Mutating a nanobody against a Kistimonas cupin protein

The target was a cupin domain-containing protein from Kistimonas, possibly one domain of a larger chain. Its site lay across several beta strands and adjoining loops, with hydrophobic side chains set among charged ones.

Target sequence: MNYKVTIEKNTRIPYTDLLAFADNGIASSTLLKTDTAEVCVMTLDEGEEISEHAVPKEVLIQVFEGRIAFTIDGEILDIRPGEIVRMAPQAPHSLRALEPSRMMLSLLSV

Starting nanobody: QVQLQESGGGLVQAGGSLRLSCAASGRTDSILYVAWFRQTPGKEREFVAAIFLDVGITLYADSVKGRLTISRGNAKNTVSLQMNVLKPDDTAVYYCAAKLYDSSPGDYYWGQGTQVTVSS

Folding the sequences together gives this model.
Amino acid sequence: MNYKVTIEKNTRIPYTDLLAFADNGIASSTLLKTDTAEVCVMTLDEGEEISEHAVPKEVLIQVFEGRIAFTIDGEILDIRPGEIVRMAPQAPHSLRALEPSRMMLSLLSV
Amino acid sequence: QVQLQESGGGLVQAGGSLRLSCAASGRTDSILYVAWFRQTPGKEREFVAAIFLDVGITLYADSVKGRLTISRGNAKNTVSLQMNVLKPDDTAVYYCAAKLYDSSPGDYYWGQGTQVTVSS
């Protein structure tokens, strides 16, 4: 079993403590990984982008801070704190931070 | 409640340039972003570029990166699409579209379109 956890159990953790912003860049950190699931947090400075790609998993994205323009199947979604987006397996997608942003990604297999 | 007027389309030889303009009127203070789409006969409308008016951040389809540039115009209510190194494959009707921040997902206000024709 492939199992990794980097977040302390039974502890209230402010989302701002999960991962610091990279200097003019993108950072990510795995919070939890199993054979069927990966949960990570990312920070993106304003204007940073993740190019179009697809993954063979269900994906949920939760935005904690900032604003992210998420492009899925040619549709633009402006995602703000307190909002989520779900993406089906193999859906082509990209994203770009409109402000300095923090988000959590949950990638789930069957 | 928002009206959009495109201009600047026309006929140009391959390798040439055109500058499209989109002028907005009505509820312009409510516009979240302006986008350009294009459509060739028999195909679905294709995203080209967008600009978020409050922050100036731009998005581009991969097919146009490095050749097309979306920007704010001189007036607050105007957005431009500079089109360089044009190819016959860029021939299409180009539509500007406005997304309001209080709109439902997928809802745009559309212009009437302007034809761009690139000859070889």
């Amino acid at each position: 079993m492939n199992y990794k956890v980097t977040i302390e159990k039974n502890t209230r953790i402010p989302y701002t403590d999960l991962l610091a912003f990279a200097d003019n860049g993108i950072a990510s950190s795995t919070l939890l990984k199993t054979d069927t699931a990966e949960v990570c947090v990312m920070t993106l400075d304003e204007g940073e982008e993740i190019s179009e790609h697809a993954v063979p998993k269900e994906v949920l994205i939760q935005v904690f801070e900032g604003r992210i323009a998420f492009t899925i199947d040619g549709e633009i979604l402006d995602i703000r704190p307190g909002e989520i987006v779900r993406m089906a397996p193999q859906a082509p997608h990209s994203l770009r931070a409109l402000e300095p942003s923090r988000m959590m990604l949950s990638l789930l297999s069957v | 409640q928002v009206q959009l007027q495109e201009s600047g389309g026309g006929l140009v030889q391959a390798g040439g340039s055109l500058r499209l303009s989109c002028a907005a009127s009505g509820r312009t203070d409510s516009i979240l972003y302006v986008a350009w789409f294009r459509q060739t006969p028999g195909k679905e409308r294709e995203f080209v570029a967008a600009i978020f008016l409050d922050v100036g951040i731009t998005l581009y389809a991969d097919s146009v990166k490095g050749r097309l540039t979306i920007s704010r115009g001189n007036a607050k209510n105007t957005v431009s699409l500079q089109m360089n190194v044009l190819k016959p494959d860029d021939t299409a009707v180009y539509y500007c579209a406005a997304k309001l921040y209080d709109s439902s997902p997928g809802d745009y206000y559309w212009g009437q379109g302007t034809q761009v024709t690139v000859s070889s």

Every structure here was predicted, and every outcome was computed from those structures rather than measured. Numbering runs sequentially along each chain, without an antibody scheme, and mutations were always in the binder.

Round 1 changed I to F at position 57, a CDR2 residue resting against target R96 and L98. Predicted affinity decreased. The complex could not be placed reliably, perhaps because the rigid ring fitted less well than isoleucine.

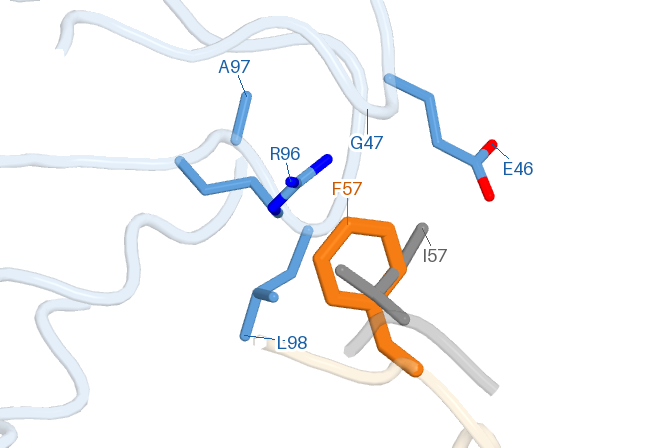
I to F at 57 near target R96 and L98, with the old side chain gray, the new one orange and the target's residues blue. Dashes in these pictures mark polar contacts in a single prediction; the text goes by what most predictions agree on, which may be fewer bonds.

Round 2 combined V to F at 55, T to E at 58 and Y to Q at 101. In CDR2, V55 had grazed target R67 and L98, and the backbone of T58 had hydrogen-bonded to target R96; Y101 in CDR3 had brushed target R80. Computed binding went down. No dependable pose emerged, and no single mutation could be blamed.

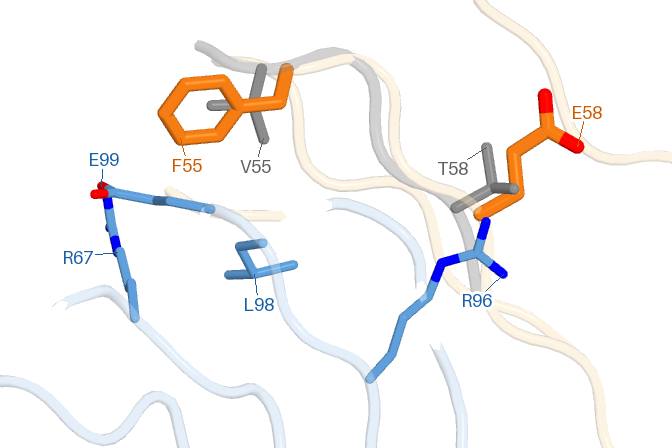
V to F at 55 and T to E at 58, with target R67, R96 and L98.

Round 3 made L to A at 32, G to D at 56 and I to R at 57. L32 in CDR1 had leaned on target D78, G56 had no stable partner, and I57 had met target R96 and L98. The modelled interface deteriorated, leaving the pose uncertain. An arginine beside target R96 may have been repelled, though it was not tested alone.

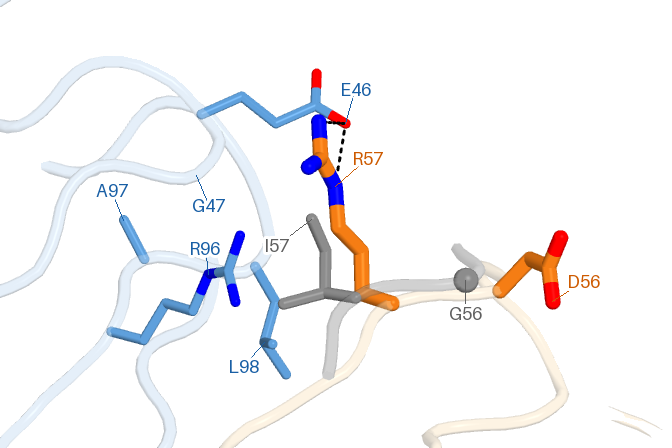
I to R at 57 and G to D at 56, with target E46, R96 and L98.

Round 4 tried Y to F at 33, V to G at 55 and L to Y at 59. Y33 in CDR1 had touched target I76, V55 had skimmed target R67 and L98, and L59 in CDR2 had sat against target A69, I76 and R96. Predicted affinity decreased, with no trustworthy pose. Crowding by tyrosine was one possible cause.

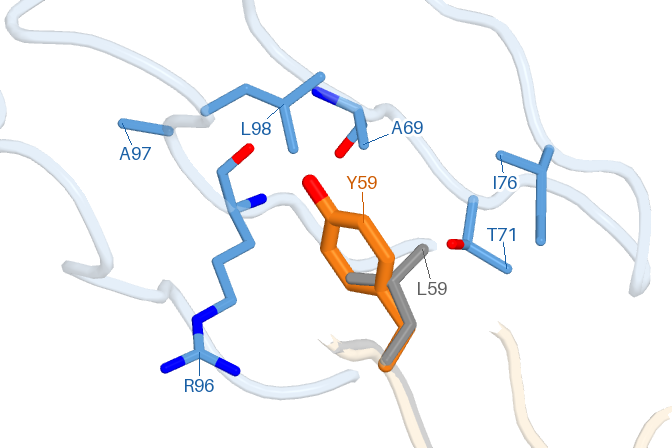
L to Y at 59, overlaid on the earlier design's pose, with target A69, I76 and R96.

Round 5 changed L to N at position 32, where leucine had lain against target D78. The modelled interface improved, making this the best design so far. N32 hydrogen-bonded to target R67 and D78. An amide can both donate and accept hydrogen bonds, which probably suited this charged pair better than a hydrocarbon did.

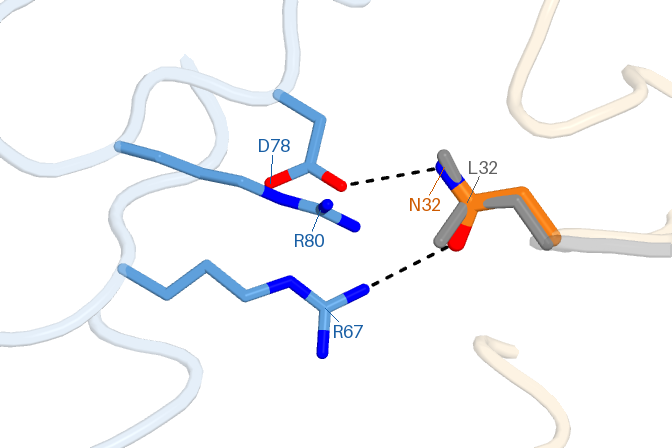
L to N at 32, with target R67, D78 and R80.

Round 6 changed L to K at position 59, then in contact with target I76 and R96. Computed binding went down sharply, and the pose became unreliable. Lysine likely put an unwelcome positive charge between a hydrophobic side chain and an arginine.

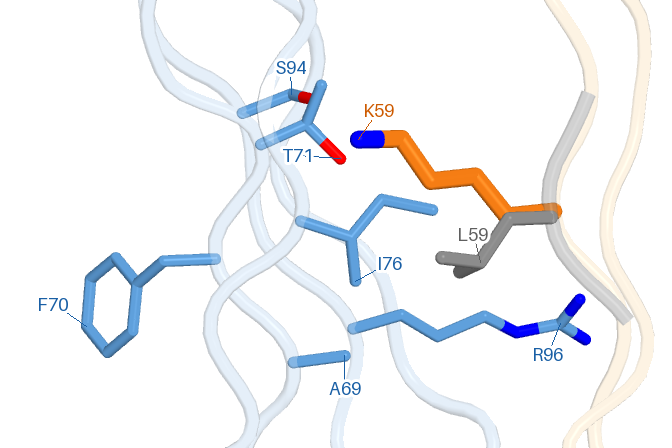
L to K at 59, overlaid on the earlier design's pose, with target T71, I76 and R96.

Round 7 changed A to P at position 50, which had only grazed target I76 from the start of CDR2. There was a large decrease in predicted affinity, and no credible pose. Proline, lacking a backbone NH, may have distorted the strand supporting the loop.

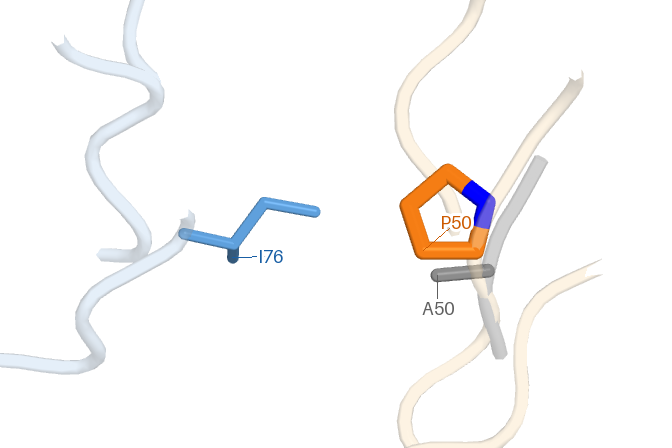
A to P at 50, with target I76.

Round 8 brought together Y to F at 33, K to G at 99 and S to R at 104. Y33 had rested on target I76, while the two CDR3 residues had no lasting target contact. Computed binding went up, and all three were kept. F33 stayed on I76, and G99 and R104 found no steady partners. Binder F47, V55 and I57 gained contacts with target T71, L98 and E46 respectively, while binder L59 left I76. The nanobody may have settled differently, but the credit could not be divided.

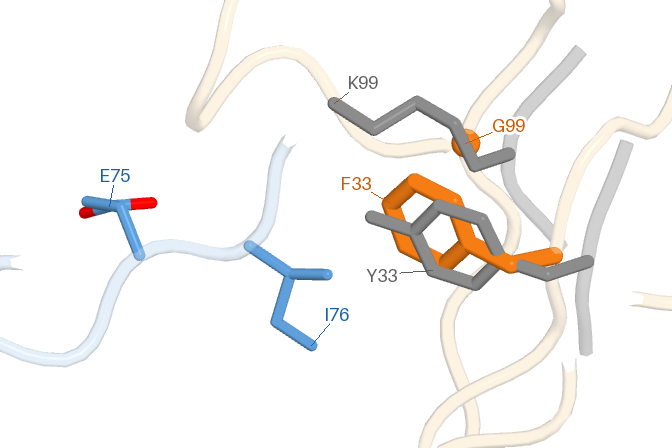
Y to F at 33 and K to G at 99, with target E75 and I76.

Round 9 changed F to W at position 52, the CDR2 ring covering target A69, I76, D78 and L98. Predicted affinity was essentially unchanged, so phenylalanine stayed. W52 hydrogen-bonded to D78, and binder T58 gained a bond to target R96, but binder L59 traded target A69 and R96 for T71. Gains and losses may have cancelled.

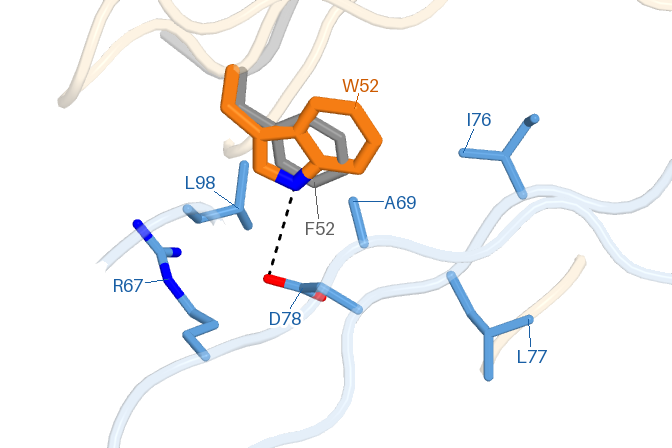
F to W at 52, with target A69, I76, D78 and L98.

Round 10 made N to L at 32, I to L at 57 and Y to R at 101. N32 had bonded to target R67 and D78, I57 had touched target E46, R96 and L98, and Y101 had made a backbone hydrogen bond with target R80. The modelled interface deteriorated badly. L32 lost the hydrogen bonds, L57 retained only L98, and R101 pressed against the like charge of R80. Each could have contributed.

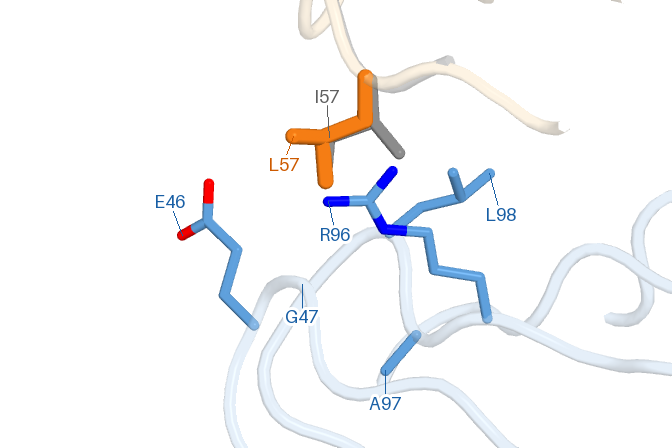
I to L at 57, with target E46, R96 and L98.

Round 11 combined F to S at 52, D to L at 54 and G to P at 106. F52 had covered the patch around target I76 and L98, D54 in CDR2 had formed a salt bridge with target R67, and the backbone of G106 in CDR3 had bonded to target E75. Computed binding went far down, and no pose was convincing. Removing a ring, a charge and a backbone NH together plausibly cost several anchors.

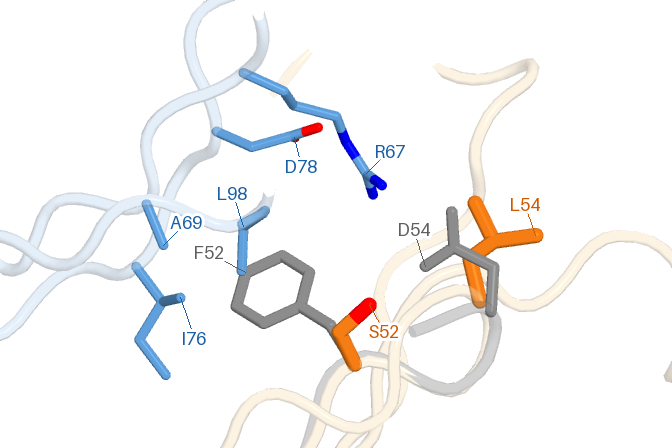
F to S at 52 and D to L at 54, overlaid on the earlier design's pose, with target R67, I76 and L98.

Round 12 changed T to S at position 58, whose backbone bonded to target R96. Predicted affinity increased, and serine was carried forward. The same bond persisted, so the contacts did not explain the gain.

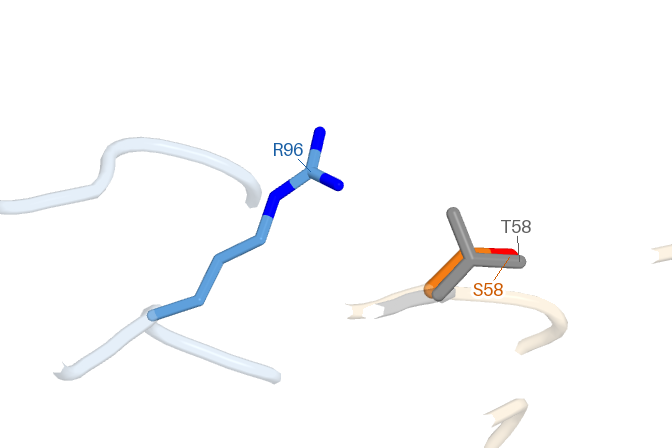
T to S at 58, with target R96.

Round 13 tried S to N at 58, Y to G at 101 and Y to H at 108. S58 and Y101 had made backbone bonds with target R96 and R80 respectively, and Y108 in CDR3 had hydrogen-bonded to target E75 and the backbone of target I76. The modelled interface deteriorated severely. With no reliable pose, the loss of two tyrosines was only a suspected cause.

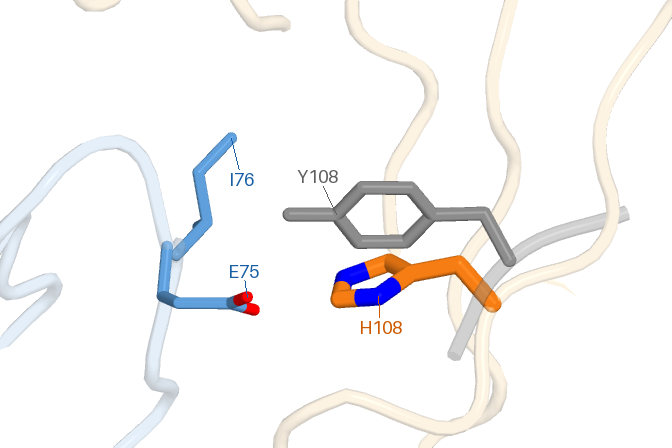
Y to H at 108, with target E75 and I76.

Round 14 changed Y to D at position 101, the residue with the backbone bond to target R80. Computed binding went down steeply. D101 only brushed R80, forming no salt bridge, and framework F37 lost contact with target I76. In this setting, the new charge apparently did not replace what tyrosine had provided.

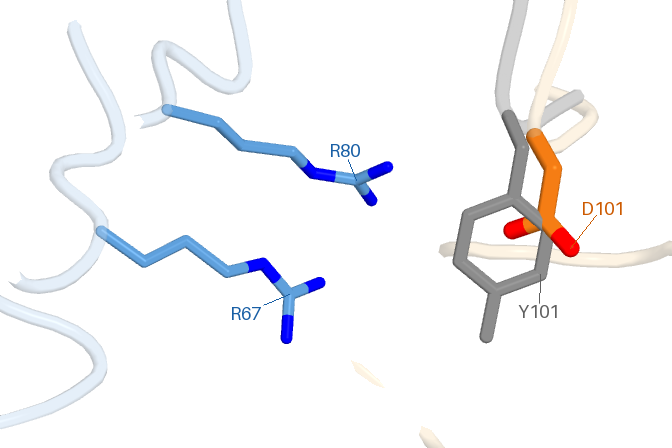
Y to D at 101, with target R67 and R80.

Round 15 joined V to M at 34, F to W at 52 and Y to D at 101. V34 in CDR1 had no steady target contact, F52 had covered target A69, I76, D78 and L98, and Y101 had bonded to target R80. Predicted affinity increased, and all three entered the best design so far. W52 kept its neighbours and added a hydrogen bond to D78, M34 made no stable contact, and D101 merely grazed R80. Binder A50 settled onto I76, and binder L59 onto target F70. Since neither W52 nor D101 had helped alone, their effects seemed to depend on the surrounding sequence.

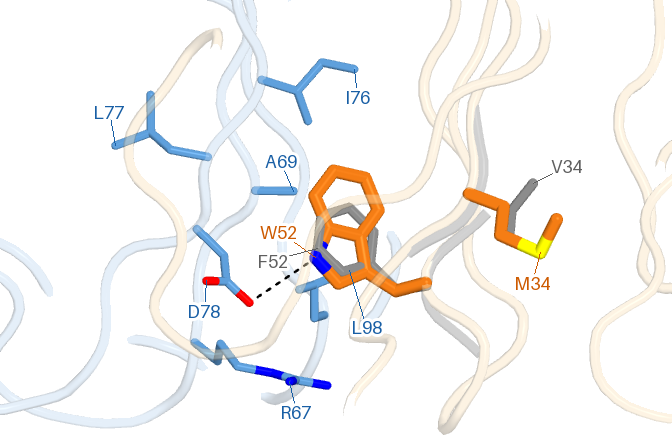
F to W at 52 and V to M at 34, with target A69, I76, D78 and L98.

Round 16 made N to Q at 32, D to E at 54 and S to G at 58. These residues had supplied, respectively, a hydrogen bond to target D78, the salt bridge to target R67 and a backbone bond to target R96. The modelled interface deteriorated greatly. G58 kept its bond, but Q32 and E54 lost theirs, and binder A50 left target I76. An extra methylene probably put each polar group out of register, though neither was tested separately.

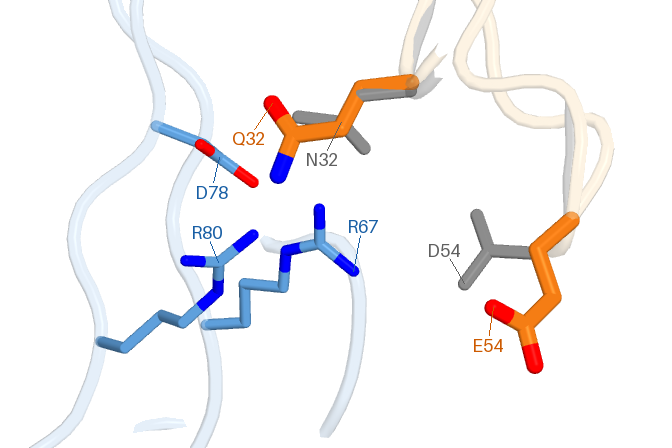
N to Q at 32 and D to E at 54, with target R67, D78 and R80.

Round 17 changed W to F at position 52, where the indole had covered target A69, I76, D78 and L98 and bonded to D78. Predicted affinity decreased markedly. F52 touched the same residues without the hydrogen bond, and binder A50 and L59 lost target I76 and F70 respectively. Tryptophan, neutral in round 9, mattered in this background, possibly because its bond helped position the neighbouring residues.

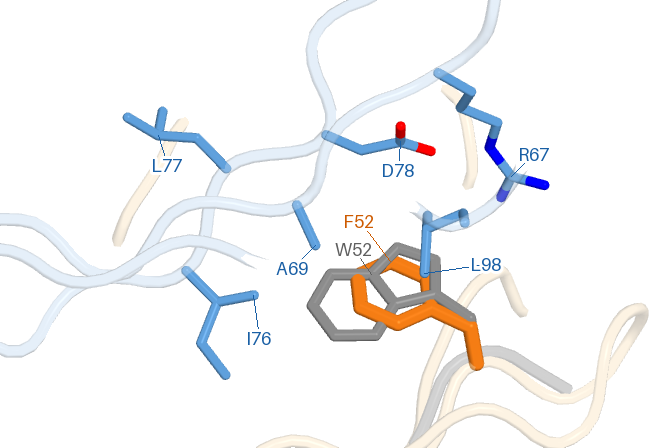
W to F at 52, with target A69, I76, D78 and L98.

Round 18 changed Y to H at position 108, which had bonded to target E75 and the backbone of target I76. Computed binding went down. H108 made only glancing contact with I76, and binder L59 lost target F70. Histidine was probably too short to stand in for the tyrosine hydroxyl.

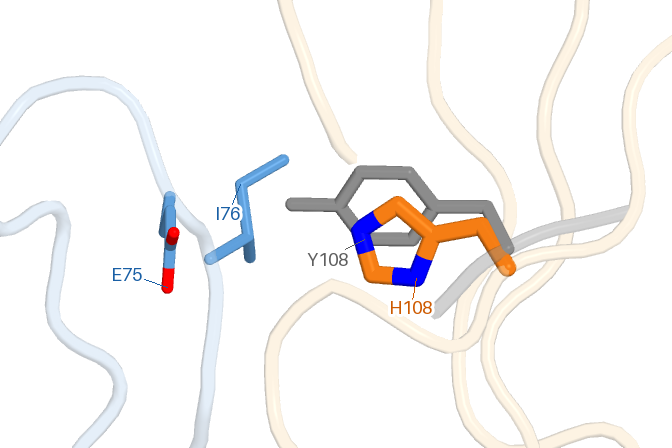
Y to H at 108, with target E75 and I76.

The best design overall came from round 15 and carried N32, F33, M34, W52, S58, G99, D101 and R104. Its computed binding was far above that of the start, although the predicted interface was only moderately confident.

Final nanobody: QVQLQESGGGLVQAGGSLRLSCAASGRTDSINFMAWFRQTPGKEREFVAAIWLDVGISLYADSVKGRLTISRGNAKNTVSLQMNVLKPDDTAVYYCAAGLDDSRPGDYYWGQGTQVTVSS

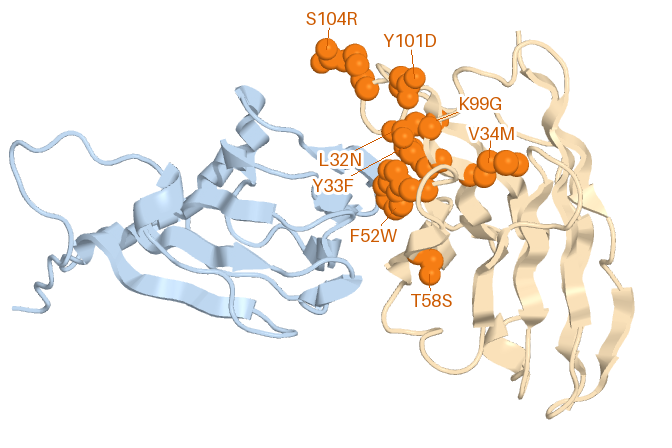
The whole final complex, with the target pale blue, the binder pale orange and side chains that differ from the start as orange spheres.

The predictions favored hydrophobic cover for target I76, supplied by binder F33, F37, F47, A50 and W52, with isoleucine at binder 57 against target R96 and L98, and leucine at 59 over target A69, F70 and T71. Around this core they favored polar groups of the right reach: binder N32 and, in the final background, W52 for target D78; binder D54 for target R67; and binder Y108 and the G106 backbone for target E75. Serine was preferred to threonine at binder 58, and framework K65 paired with target E49. The predictions argued against proline at binder 50, phenylalanine at 57, lysine at 59 and histidine at 108, while aspartate at 101 was acceptable only alongside other mutations. Less certainly, they disfavored longer side chains at binder 32 and 54, and positive charges facing the target's arginines.